Mutating an antibody Fv against a DUF3874 protein

The target was a DUF3874 domain-containing protein from Bacteroidaceae: MEEGVEFEVLVLQQYCEQWLPAKEVTDYTVFKTSQQIQDELSEMVDISINDITFNLLKIGFKIAINPEGKPAWMMQRR

The starting Fv, numbered sequentially along each chain, was: VH: QVQLQESGPGLVKPSQTLSLTCSFSGFSLSTSKYGVGWIRQPSGKGLEWLAHIWWLDKTFYNPSLKSRLTISKDTSKNQVSLKITSVTAADTAVYFCARLGKRTRPFDSWGQGTLVTVSS VL: DIQMTQSTSSLSASVGDRVTITCRASQSVSKALNWYQQKPGKAVKLLIYWISNLYSGVPSRFSGSGSGTDYTLTISSLQQEDFATYFCQQLRYVPMTFGQGTKLEIK

Computed backbone of the complex, before any changes:
Amino acid sequence: MEEGVEFEVLVLQQYCEQWLPAKEVTDYTVFKTSQQIQDELSEMVDISINDITFNLLKIGFKIAINPEGKPAWMMQRR
Amino acid sequence: QVQLQESGPGLVKPSQTLSLTCSFSGFSLSTSKYGVGWIRQPSGKGLEWLAHIWWLDKTFYNPSLKSRLTISKDTSKNQVSLKITSVTAADTAVYFCARLGKRTRPFDSWGQGTLVTVSS
Amino acid sequence: DIQMTQSTSSLSASVGDRVTITCRASQSVSKALNWYQQKPGKAVKLLIYWISNLYSGVPSRFSGSGSGTDYTLTISSLQQEDFATYFCQQLRYVPMTFGQGTKLEIK
Repeated sequence: MEEGVEFEVLVLQQYCEQWLPAKEVTDYTVFKTSQQIQDELSEMVDISINDITFNLLKIGFKIAINPEGKPAWMMQRR
Repeated sequence: QVQLQESGPGLVKPSQTLSLTCSFSGFSLSTSKYGVGWIRQPSGKGLEWLAHIWWLDKTFYNPSLKSRLTISKDTSKNQVSLKITSVTAADTAVYFCARLGKRTRPFDSWGQGTLVTVSS
Repeated sequence: DIQMTQSTSSLSASVGDRVTITCRASQSVSKALNWYQQKPGKAVKLLIYWISNLYSGVPSRFSGSGSGTDYTLTISSLQQEDFATYFCQQLRYVPMTFGQGTKLEIK
């Protein structure tokens, strides 16, 4: 439902449509930090890390430690 | 310099599909992170946003019209197209295409508009 | 949909006048408000984006202000080429919406 949504959130929601939340790390897990997501979206919208965090949690994404030792969202490409 | 130009059929009969093309120069959707959108203006009335398309084929539609609209791009030709299905007299308007600016999203360069009349 | 209301549909002024055009949103659009100029048969021009930012090439006599639901466009000393119709636009919420316009006419 797009009507009444803030454009920045709509852009994030459309970005998230290409990903599935992952419950655990597998060979198919793609890791994205909130900073990476912000950077990928930055030429379309100016969205805060807090808004990214809030909306990804609301959708059902989970954080794990990535191979570089940093917290990142666990995703799987659709 | 950035330029946009609309082209369309001029006259369309009710129930048909209206097809519009925006040809632009001075920027590229494949190498620049701009968008192109469509806005219309019925005679003597205000502006109505219809749709826009951004880089990576992200599309956005006015929810009240979404079921009748299709926006697409041809980056090799620097063109963006809009189709409106099942037209009625209410779709009679001047149709503009415009470049959607980065981040702040203003329509920062517009074409001069093309009139489309829906009439029997 | 966010209704954008320009309470004055037509406004008469003389060259040299200070002119203020107002726009009211049906709910707060925060900072996401633009102003455009339209002349018959010509491409629409962006004047002001995000309340008060002057677009490149726009004369400094144009300025914008406002917050929440109430916004203004000001022309500090009206020139002959400024006679046109002016539209506000909100882009905070889907769908993007425009005011109905204020036509600025020569006295």

All structures and outcomes were computed, and none was measured experimentally.

Step 1 paired VH R103K with VL M96F, and predicted affinity rose, making this the incumbent. The starting Fv could not be placed reliably on the target. Now VH K103 hydrogen-bonded to the backbone of target S42 and formed a salt bridge with D46, while VL F96 lay against target F7. Either the charge pair or the aromatic contact may have helped.

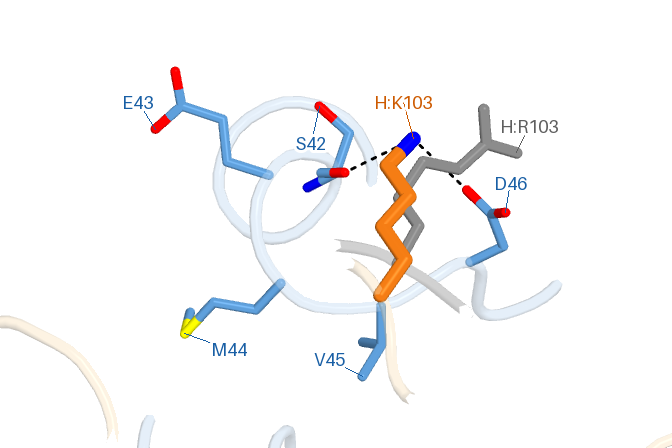
VH R103K beside target S42 to D46, with the old side chain gray, the new one orange and the target blue. In every panel, a dashed line is a polar contact in that particular model; a bond that most other predictions lack is treated as absent in the text.

In step 2, VH K33G and W54F weakened the modelled interaction. VH K33 had formed a salt bridge with target E43, and VH W54 had rested against target F7 and M44. The variant's placement was uncertain, so the lost charge and smaller ring were only plausible causes.

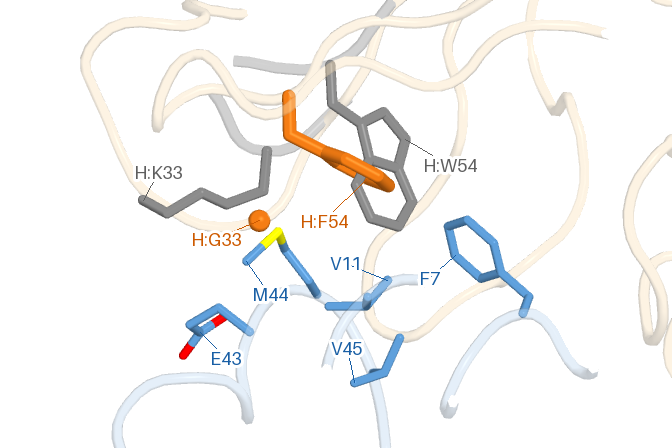
VH W54F and K33G, with target F7, E43 and M44.

Step 3, VH G101R and K102R, gave higher predicted affinity and was carried forward. Neither original residue had held a steady contact. VH R101 still made none and R102 only grazed target E43, but VH K103 gained a main-chain hydrogen bond with target M44. The benefit may have come from a shifted CDR-H3 loop or extra positive charge near an acidic surface.

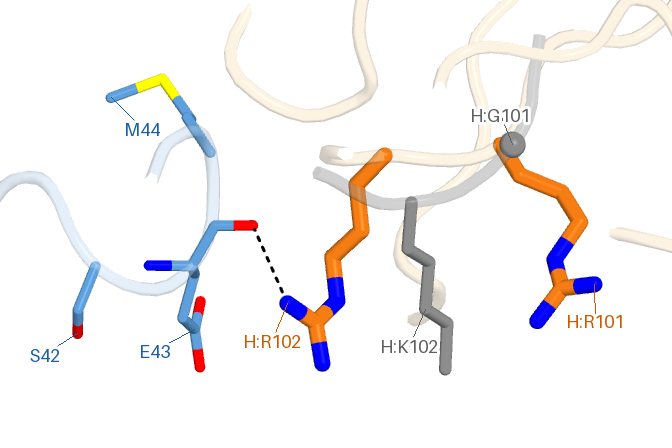
VH K102R and G101R, with target S42, E43 and M44.

Step 4 combined VH K33E and L56F with VL F96Y, and predicted affinity fell sharply. In the incumbent these positions met target E43, M44 (marginally) and F7, respectively; the variant had no dependable binding mode. Repulsion between VH E33 and target E43 was a reasonable suspect, though the mutations could not be separated.

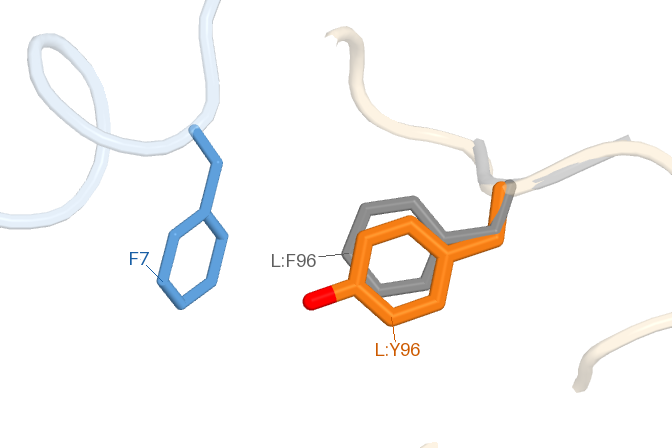
VL F96Y beside target F7.

With VH T59Y, VL A32K and VL L91V in step 5, the modelled interaction became much stronger, and this design took over as incumbent. VL K32 formed a salt bridge with target E8, where alanine had made no lasting contact. VH 59 kept its backbone hydrogen bond to target Q14, and VL 91 still only brushed target F7. Elsewhere, VH K58 settled against target M44 and VH K103 lost its packing with target E43. The salt bridge was the most direct gain, but its share of the improvement was not isolated.

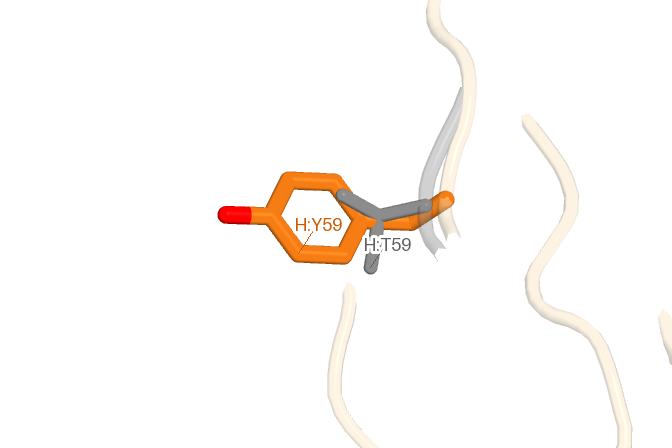
VH T59Y, with no target residue near enough to be drawn.

Step 6 introduced VH Y59W and R105G, leaving predicted affinity far lower. VH R105 had both leaned on target F7 and paired with E8, and glycine did neither. VH W59 preserved the backbone bond to target Q14, so losing the arginine seemed the likelier cause, although surrounding contacts also shifted.

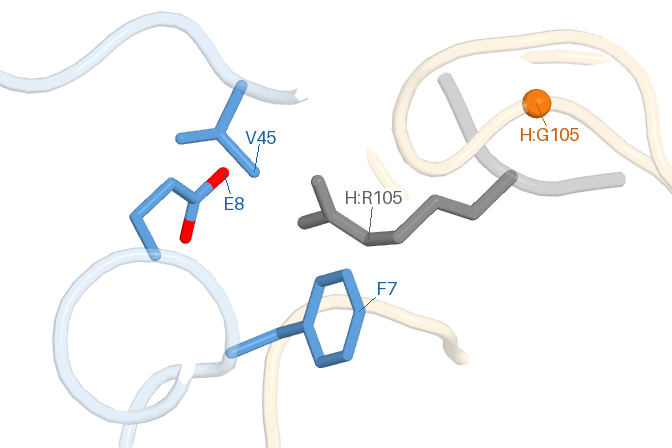
VH R105G, with target F7, E8 and V45.

VL K32A and R92K, in step 7, left the modelled interaction about level, and the incumbent stayed. Alanine gave up the salt bridge to target E8, but VL K92 bridged to both E6 and E8 of the target while keeping the main-chain bond to F7. This suggested that either position could supply a positive partner for E8.

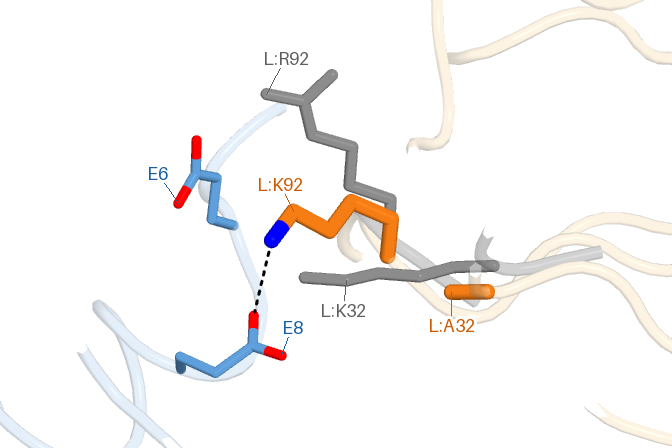
VL R92K and K32A beside target E6 and E8.

Step 8 tried VL V94Y and F96Y, and the modelled interaction got weaker. VL V94 had touched target F7 and L10; tyrosine kept L10 and the main-chain bond to target V5 but lost F7. VL Y96 still met F7. A compact side chain may have fitted position 94 better, or the added hydroxyl at 96 may have suited its nonpolar neighbor poorly.

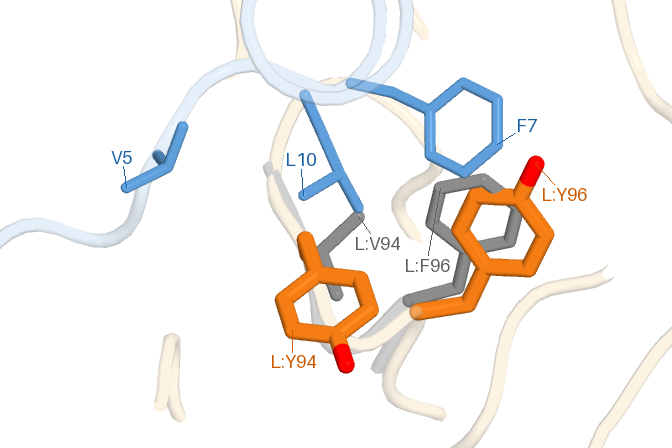
VL V94Y and F96Y, with target V5, F7 and L10.

In step 9, VH Y59N and F60I lowered predicted affinity. VH F60 had spanned target F7, L10, V11 and Q14 along a helix face, whereas isoleucine reached only F7 and L10. VH N59 retained the backbone bond, but VH H52, VH K58 and VL R92 lost packing. The broad ring probably covered this helix better than a branched side chain.

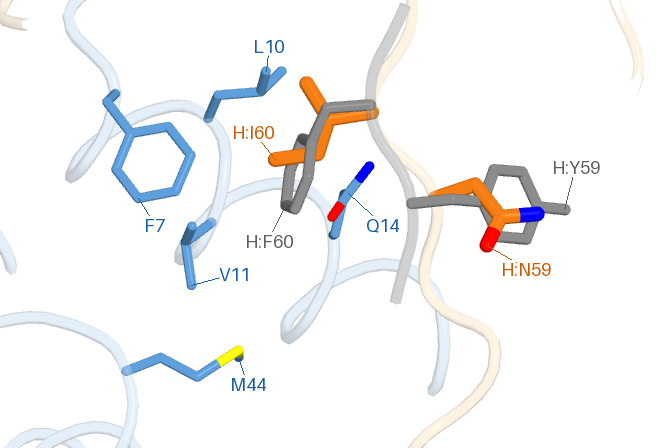
VH F60I and Y59N, with target F7, L10, V11 and Q14.

Step 10, VH R105Q with VL R92N, made the modelled interaction much weaker. VH Q105 still lay against target F7 and VL N92 still bonded to its backbone, but the salt bridges to target E8 and E6 were gone, along with packing on E6. VH R102 also lost its hydrogen bond to the target E43 backbone. Neutral amides apparently could not replace the positive charges.

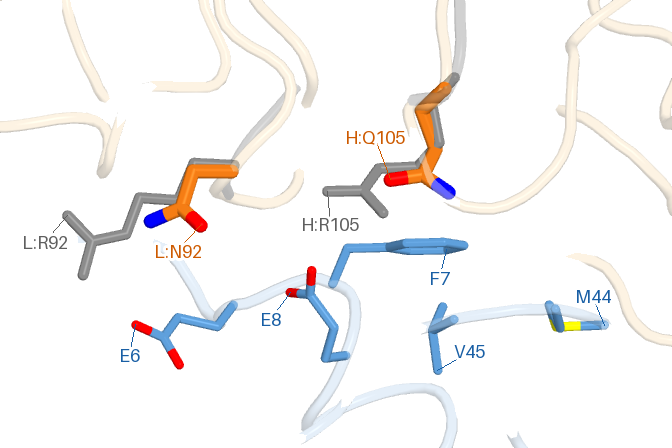
VL R92N and VH R105Q, with target E6, F7 and E8.

Step 11 joined VH W55S to the reversions Y59T and K103R, and predicted affinity dropped steeply. Both reverted residues kept the incumbent's contacts, while serine lost the tryptophan's packing against target E43 and M44. The VH K33 salt bridge to target E43 and the VH W54 contact with target F7 also disappeared. This pointed toward W55S, without clearing the reversions.

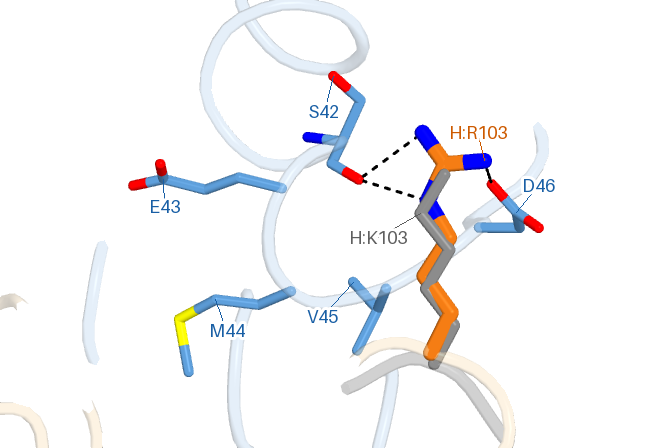
VH K103R beside target S42 to D46.

VH W54Y, Y59L and K103V followed in step 12, with a far weaker modelled interaction. Valine lost the lysine's hydrogen bonds to target S42 and M44 and its salt bridge with D46. VH Y54 held target M44 but no longer reached F7, and VH L59 kept its backbone bond. New packing by VH R102 on target E43 and M44 evidently did not compensate.

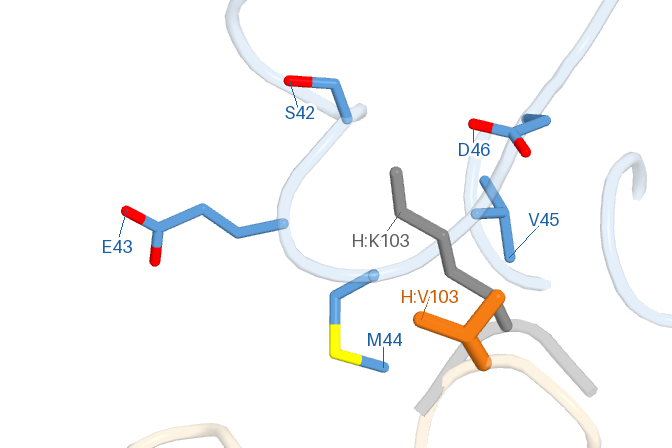
VH K103V beside target S42 to D46.

Step 13 made VH L56I, Y59F and K103E, and predicted affinity was much lower. VH I56 gained packing on target M44, VH F59 kept the backbone bond, and VH R102 picked up contacts along target S42 to M44. VH E103, however, had no stable partner. Replacing the salt bridge to target D46 with a like charge probably outweighed those gains.

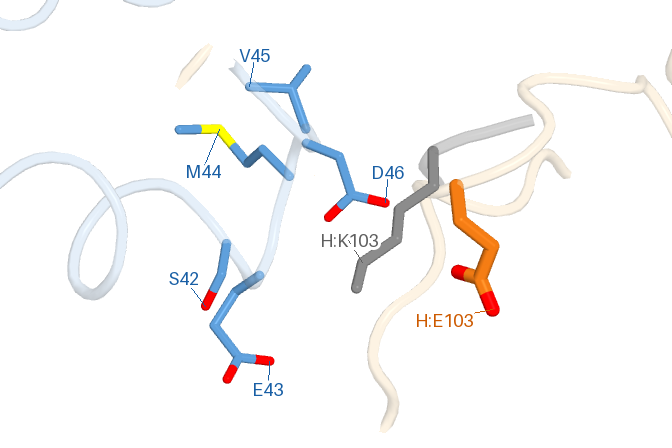
VH K103E beside target S42 to D46.

In step 14, VH F60R and K103R with VL Y93R greatly weakened the modelled interaction. No trustworthy placement emerged, so the new contacts were unknown. VH F60 had covered the target helix, and VL Y93 had lain along target G4, V5 and E6. Since arginine at VH 103 had preserved that position's contacts in step 11, trading the rings for charges seemed the likelier problem.

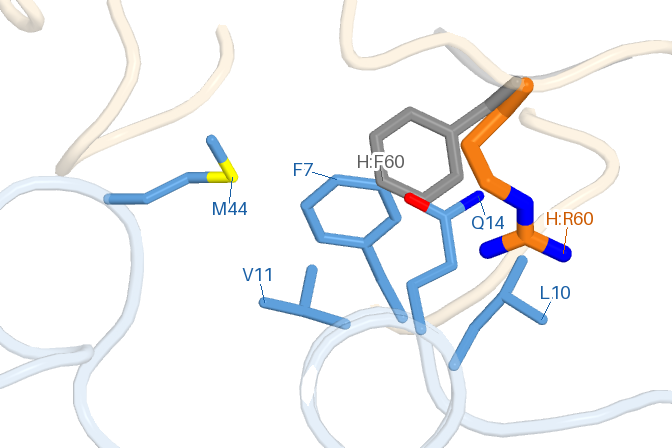
VH F60R laid onto the incumbent's pose, with target F7, L10, V11 and Q14.

Step 15, VH F60G and VL Y93L, gave lower predicted affinity. VL L93 still lay along target G4 to E6, but glycine at VH 60 surrendered all of that position's helix contacts. As in step 9, the missing phenyl ring was the probable cost.

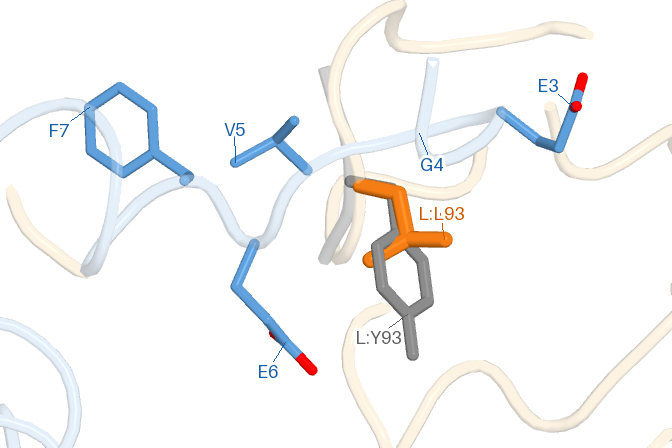
VL Y93L beside target E3 to F7.

The best design overall was the incumbent from step 5, carrying VH T59Y, G101R, K102R and R103K with VL A32K, L91V and M96F. Its predicted affinity was far higher than the starting Fv's, and its interface was modelled with moderate confidence. Its sequence was: VH: QVQLQESGPGLVKPSQTLSLTCSFSGFSLSTSKYGVGWIRQPSGKGLEWLAHIWWLDKYFYNPSLKSRLTISKDTSKNQVSLKITSVTAADTAVYFCARLRRKTRPFDSWGQGTLVTVSS VL: DIQMTQSTSSLSASVGDRVTITCRASQSVSKKLNWYQQKPGKAVKLLIYWISNLYSGVPSRFSGSGSGTDYTLTISSLQQEDFATYFCQQVRYVPFTFGQGTKLEIK

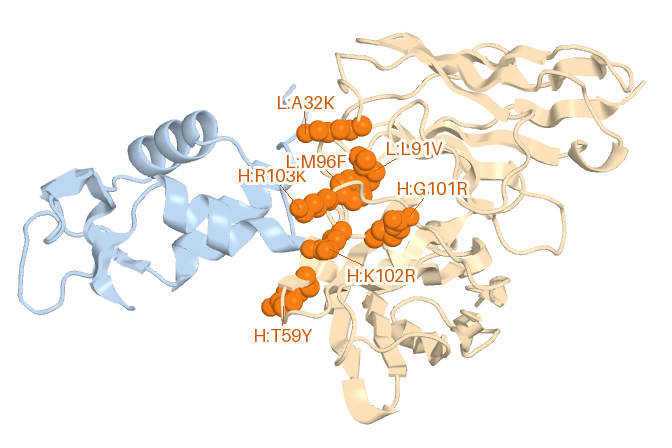
The final complex, with the target pale blue, the Fv pale orange and side chains that differ from the start as orange spheres.

The predictions favored a nonpolar, largely aromatic center around target F7 and M44: tryptophans at VH 54 and 55, phenylalanines at VH 60 and VL 96, and a compact valine at VL 94. Around it they favored positive side chains facing the target's acids, with VH K33 at E43, VH K103 at D46, VL R92 at E6, and VH R105 and VL K32 at E8. Lysine at VL 92 appeared able to serve both E6 and E8. VH 59 bonded through its backbone with every side chain tried, so its contacts explained no preference. Designs that shrank the central rings, replaced them with charges, or neutralized or reversed the positive rim without a substitute had lower predicted affinity, although each of these lessons rested on mutations made in combination.